How does a small protein take hold of a surface where greasy side chains lie among acids and bases? Covering a hydrophobic patch generally pays, but stripping water from a neighboring charge carries a cost. That is the problem posed by our target, a uroporphyrinogen decarboxylase (URO-D) domain-containing protein from Exiguobacterium.

Here is the target sequence: MSETLERYPPDQFMIPCHLIGKNFSPRVASEKTGIRFYTQTEVGEMERIGKQIATHGHASFEPPMEFQQMENPYIGLFWMVDTLTEHIDTLRSCGADHIYIDLGVIYYGDLKLGFDPDFLMKLANLKIEFWISGYEEKGENS

And here is our starting minibinder, 89 residues long: MIVVIRDRERLERLLDLVNEVEGRPREFSFEDVIEILSEVFKGEDFDPSGDVVIRLKDDDGESFSVYIPKDGEVTLDELRFRLKYLLRR

Here is the predicted structure of the unmutated complex.
């Protein structure tokens, strides 16, 4: 077995979920669900970039960092779908009318993603968008 | 134009600003990226004539370059993911 294969880490998943709505209050959503958002904007707040008054509430959250471990990158994704399954009705009742997962993958060599049918069914039942972006790591510093 | 960012405080500030704008319903532009860079460098004016390459470095020598086209669709997904990777400690 080639020793060079041990020098590259496994693929890494970044698994943000974004919530948006004209009547969406991230503060209320966090209070009702216990979800901690790493960024949030209430309707009427001044945005730091662009200096516009926010016309929509916006929030984003992601799995706890320990679930984004490199050895099994799918654990965080399973956590996200399970968490959304538990809270999606509450999040929508707080005004989040557009919710999506934006899966980012940093990979080496070929990108290969696999999802079993049970996961796909759970994801479909949420009725949200699911985006995937791959970012190849070429192994050279530049 | 190449913008190199290696200071951990600036990397964290960049991530904070990118988190704030990513996923918003309004159109995100090249000019928004320039405003973000100005904020990261405490008001320094940037007026690039063409595309921007943001080069991120950490103390361990890891380096990533993220391409921001001046005349095209601008997304910050890769920039956010690369910043999170560099700051994972």

None of these binders has been made or tested; every structure and outcome is computed.

At the outset, the binder's first two helices and the loop between them gather around target E47, R48 and I49, while helix 3 lies across strands bearing target M14, I106 and Y135. Each candidate is built from the best design so far, which we call the parent.

We begin with R24E in that loop and F64I in strand 3. The candidate comes out far behind in the prediction, with no reliable bound arrangement. R24 forms a salt bridge with target E47, whereas F64 only grazes target E137. Repulsion from E47 is a plausible cause, but we cannot separate the swaps.

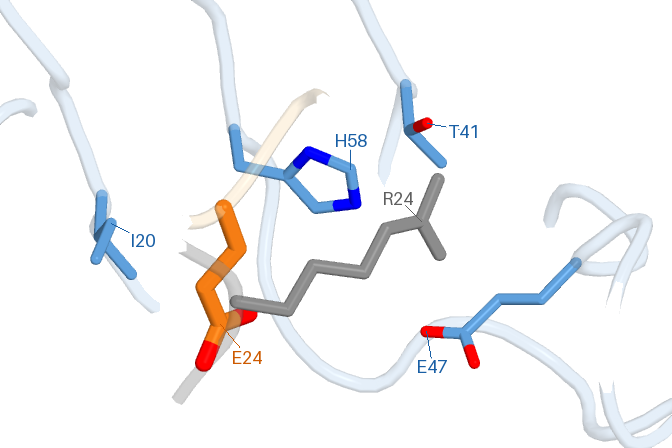
R24E near target I20, T41, E47 and H58, with the old side chain gray, the new one orange and target residues blue. These views use one predicted model apiece and draw its polar contacts as dashes; the text counts only contacts that most of the models share.

Now take E35R in helix 2 with R80K in helix 3. Computed binding goes down. E35 rests against target I49 and hydrogen-bonds to the G50 backbone, while R80 hydrogen-bonds to target Y38 and pairs with target E62. Both replacements hardly reach the surface, so either could be responsible.

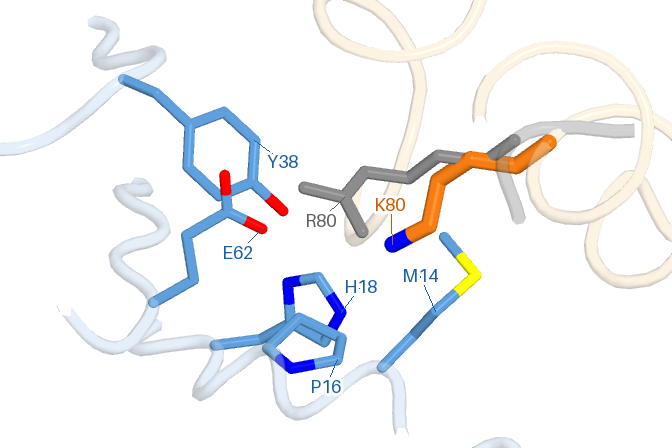
R80K among target M14, P16, H18, Y38 and E62.

D16S, in helix 1, leaves the prediction about level. Serine gives up the salt bridge to target R48, suggesting that this pair contributes little. We keep the parent.

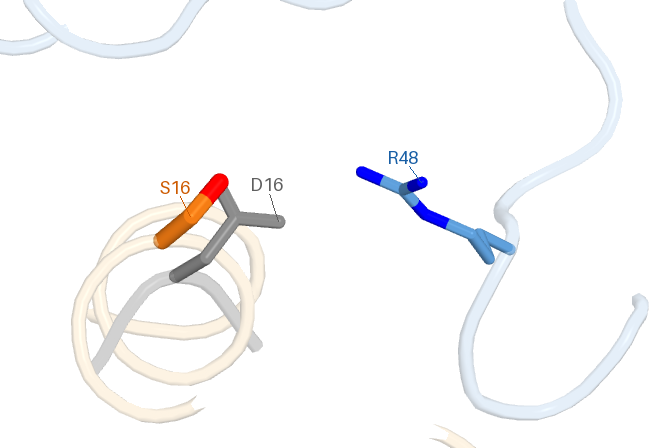
D16S beside target R48.

Combining D16E with Y85R in helix 3 gives a candidate that is predicted to bind better. E16 preserves the bridge to target R48. Where Y85 only brushes target Q12, R85 hydrogen-bonds to it, lies against target I106 and pairs with target E137. Those additions point toward the arginine, although neither swap is tested alone. Both enter the new parent.

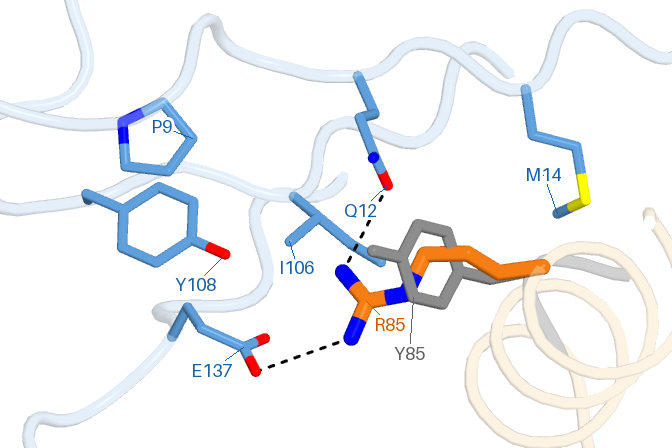
Y85R with target Q12, I106, Y108 and E137.

N19R, in helix 1, underperforms in silico. The arginine stays against target Y38 and adds a salt bridge to target E62, but binder R80 loses its own bridge to E62 and its packing against Y38. The arginines seem to compete for the same partners.

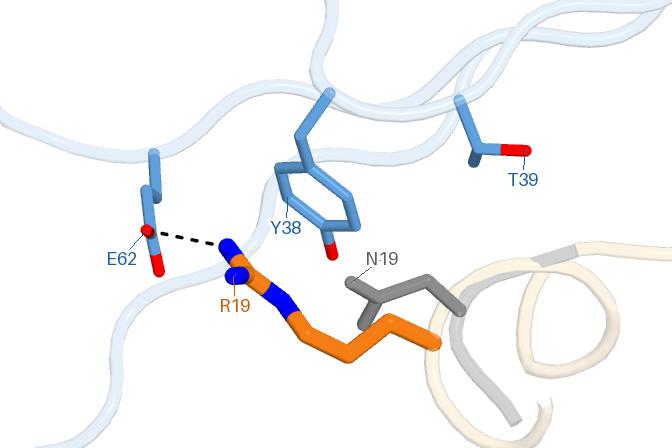
N19R near target Y38, T39 and E62.

The loop swap R26N makes little computed difference. R26 pairs with target E47 and hydrogen-bonds to the target's I49 backbone, while asparagine merely skims target Q52. Perhaps binder R24 is partner enough for E47. The parent stays.

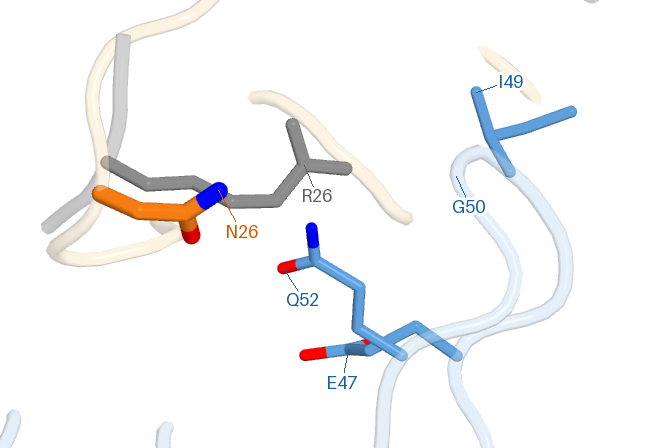
R26N alongside target E47, I49, G50 and Q52.

What about R24I? It is computed to be unfavorable. Isoleucine still touches target H58 but loses the salt bridge to target E47 and a hydrogen bond to target T41. A branched hydrocarbon seems a poor match for these polar neighbors.

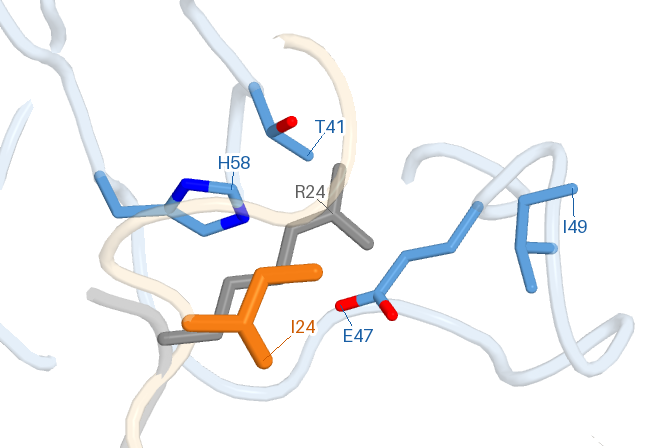
R24I amid target T41, E47, I49 and H58.

With F81W, in helix 3, the candidate is predicted to bind worse. Phenylalanine nestles among target Q12, F13, M14, G104, V105, I106 and Y135. Of these, tryptophan keeps only M14 and I106, while also touching target E137. The larger ring probably cannot settle as deeply.

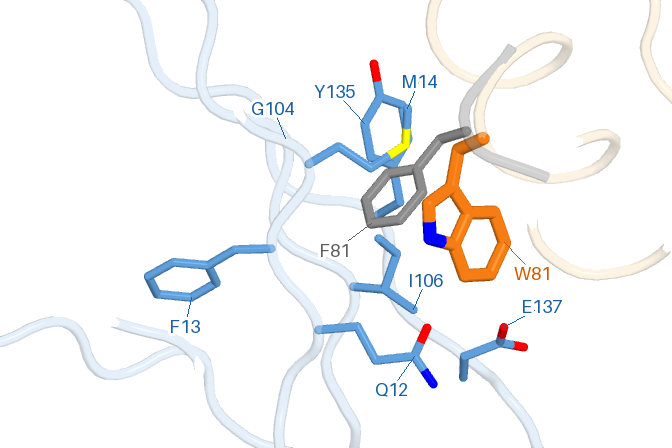
F81W against target Q12, F13, M14, G104, I106, Y135 and E137.

Next we pair R24A with R88L, near the end of helix 3, and computed binding falls. Alanine gives up the contacts with target T41, E47 and H58, and its backbone hydrogen-bonds to target Y100 instead, suggesting a shifted loop. Binder position 88 trades target Q69 for M65. Either swap may contribute.

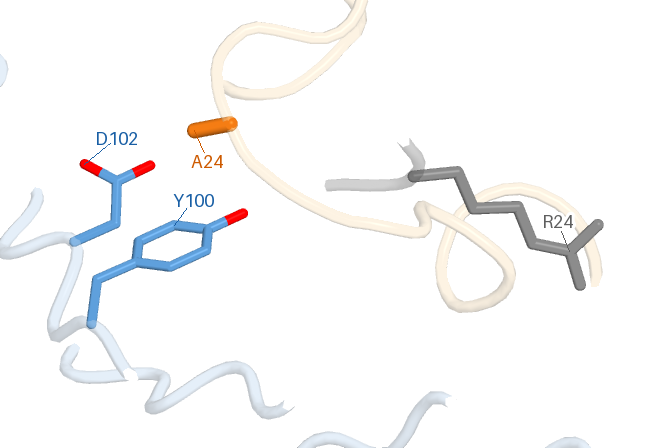
R24A near target Y100 and D102, with the old binder laid onto the new pose.

E20R in helix 1 and R85E in helix 3 both reverse a charge. Together they underperform badly in silico, leaving no trustworthy pose. In the parent, E20 pairs with target R48 and R85 with target E137, so each reversal could turn attraction into repulsion.

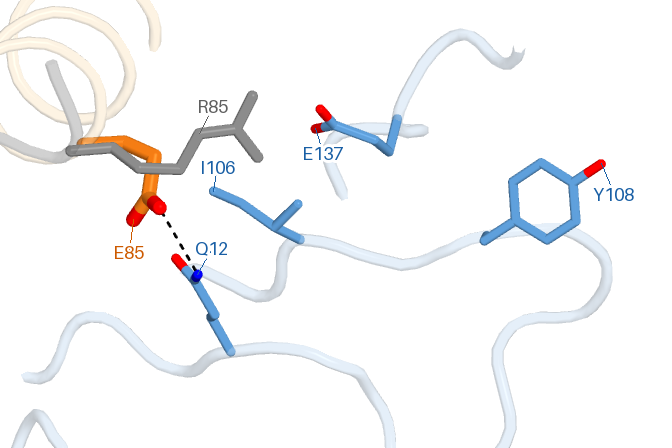
R85E with target Q12, I106, Y108 and E137.

Back in the loop, E22I comes out ahead in the prediction. Glutamate touches target H18 and hydrogen-bonds to target Y38 and H58, the latter through its backbone, but it also sits near the target's acidic D102. Isoleucine only grazes target H18 and S60, while binder R26 gains a hydrogen bond to target Q52. Removing an awkward charge apparently outweighs the lost contacts. This becomes the parent.

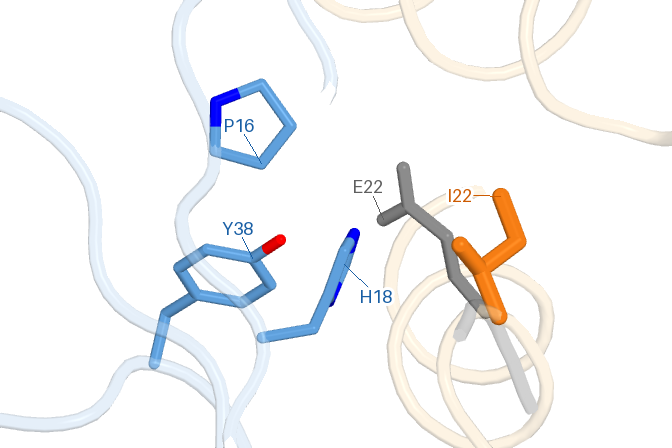
E22I beside target P16, H18 and Y38.

The neighboring helix 3 swaps F81Y and R82H are computed to be unfavorable together. Tyrosine retains only target Q12, M14 and I106, and histidine loses arginine's packing against target I106 and its bridge to E137. We cannot apportion the cost from this candidate.

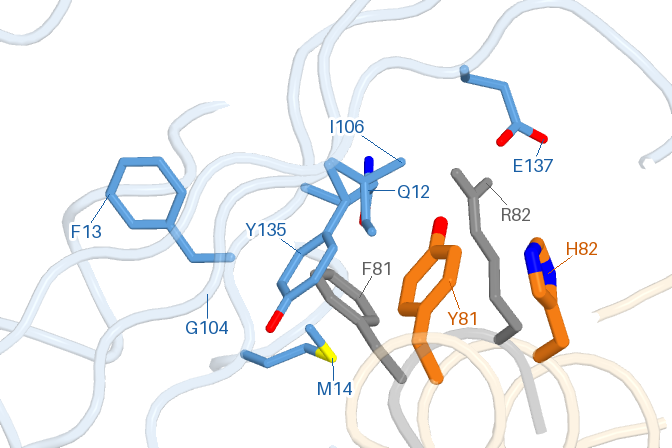
F81Y and R82H near target Q12, M14, I106, Y135 and E137.

In helix 2, E35W sends computed binding down. Tryptophan lies on target R48 and I49, abandoning glutamate's hydrogen bond to target G50 and salt bridge to target K51. Binder R24 and R26 lose hydrogen bonds too, so the bulk may disturb the nearby loop.

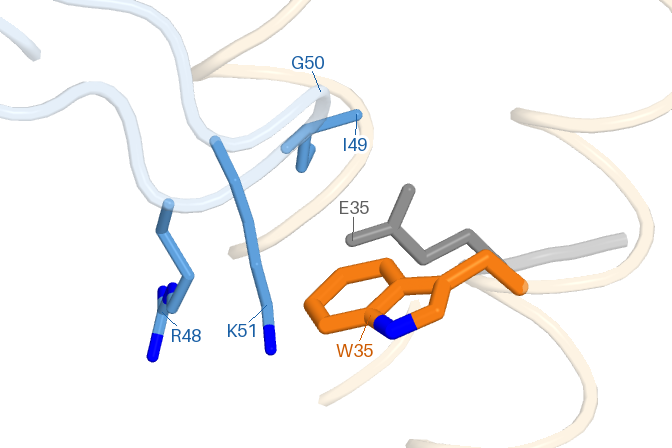
E35W among target R48, I49, G50 and K51.

At the same position, E35D roughly ties in the prediction, and we keep E35. Aspartate stays against target I49 but also loses the bonds to G50 and K51. Those bonds therefore look dispensable, and modest size or negative charge may matter more.

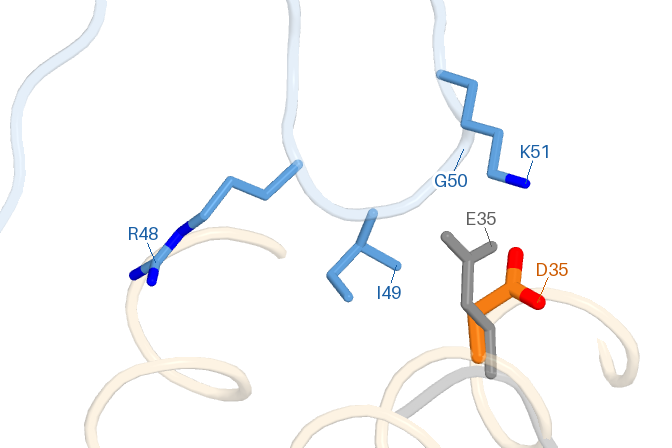
E35D among target R48, I49, G50 and K51.

D77G, in helix 3, is computed to be about neutral and is not carried forward. It removes an acid near target D102, leaving faint contact with target M14 and Y135. The contacts do not explain why relieving this repulsion brings no gain.

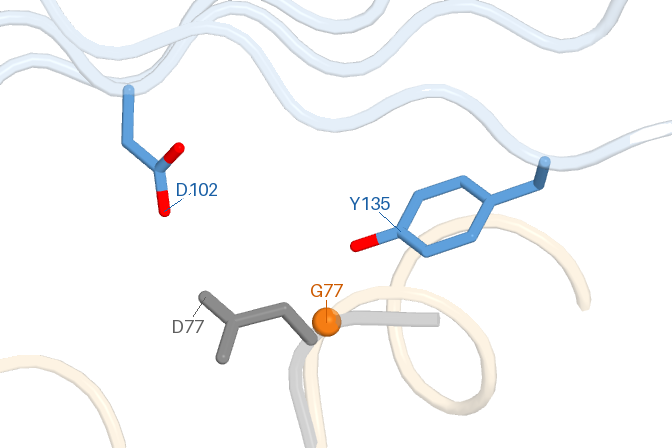
D77G near target D102 and Y135.

A candidate with the loop swaps I22H and R24L comes out behind in the prediction. Histidine engages more than isoleucine does, touching target P16 and H18 and hydrogen-bonding to Y38. Leucine keeps target H58 but loses E47 and the I49 backbone. This echoes R24I, though histidine may share the blame.

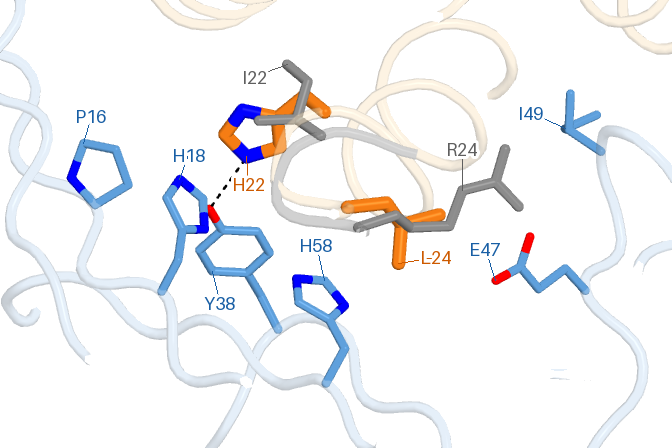
I22H and R24L with target P16, H18, Y38, E47, I49 and H58.

F81Y on its own is predicted to bind worse. The ring holds target M14 and I106 but loses the rest of its cradle, including G104 and Y135. An added hydroxyl is enough, presumably because this snug, largely nonpolar spot accommodates it poorly.

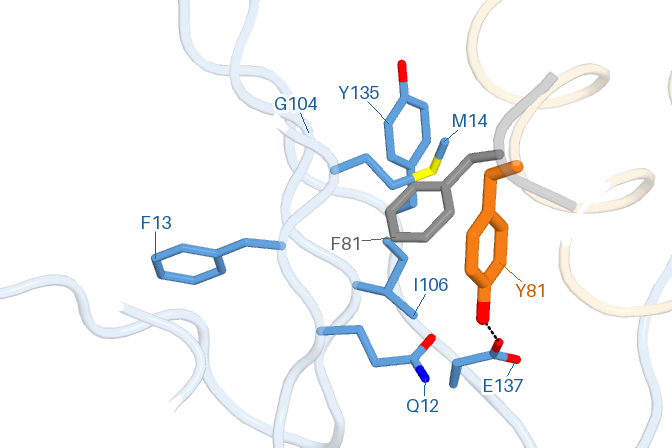
F81Y against target Q12, F13, M14, G104, I106 and Y135.

With R24Q in the loop, computed binding holds about steady, and the parent stays. Glutamine forms no salt bridge, yet it still lies against target E47 and hydrogen-bonds to the I49 backbone. A long hydrogen-bond donor seems sufficient here, even without positive charge.

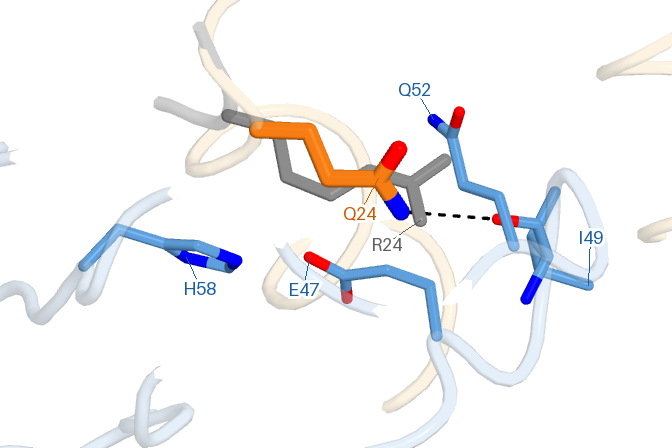
R24Q alongside target E47, I49, Q52 and H58.

The best design therefore carries D16E, E22I and Y85R, and it is predicted to bind far better than the start, with a confidently modelled interface.

Here is its sequence: MIVVIRDRERLERLLELVNEVIGRPREFSFEDVIEILSEVFKGEDFDPSGDVVIRLKDDDGESFSVYIPKDGEVTLDELRFRLKRLLRR

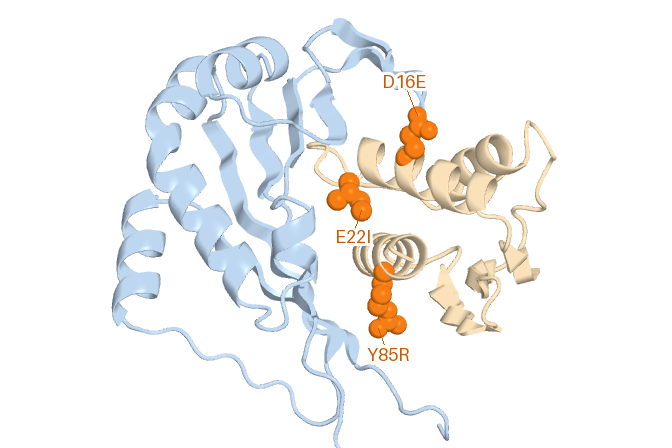
The final complex, with the target pale blue, the binder pale orange and the side chains changed by D16E, E22I and Y85R as orange spheres.

So what does this target want? On binder helix 3, the predictions favor phenylalanine at 81, seated among target M14, G104, I106 and Y135. They favor flanking arginines, with R80 reaching target Y38 and E62, and R82 and R85 reaching target E137, though that evidence comes from paired swaps. In the binder's loop, they favor arginine or glutamine at 24, facing target E47, and isoleucine over glutamate at 22. The best design also keeps E20 opposite target R48, and either acid serves at 35, beside target I49. Binder positions 16, 26 and 77 tolerate smaller, neutral residues.

The predictions advise against a larger or more polar ring at 81, a hydrocarbon side chain at 24, bulk at 35, an arginine at 19 that competes with R80, and charge reversals that set like against like across the interface.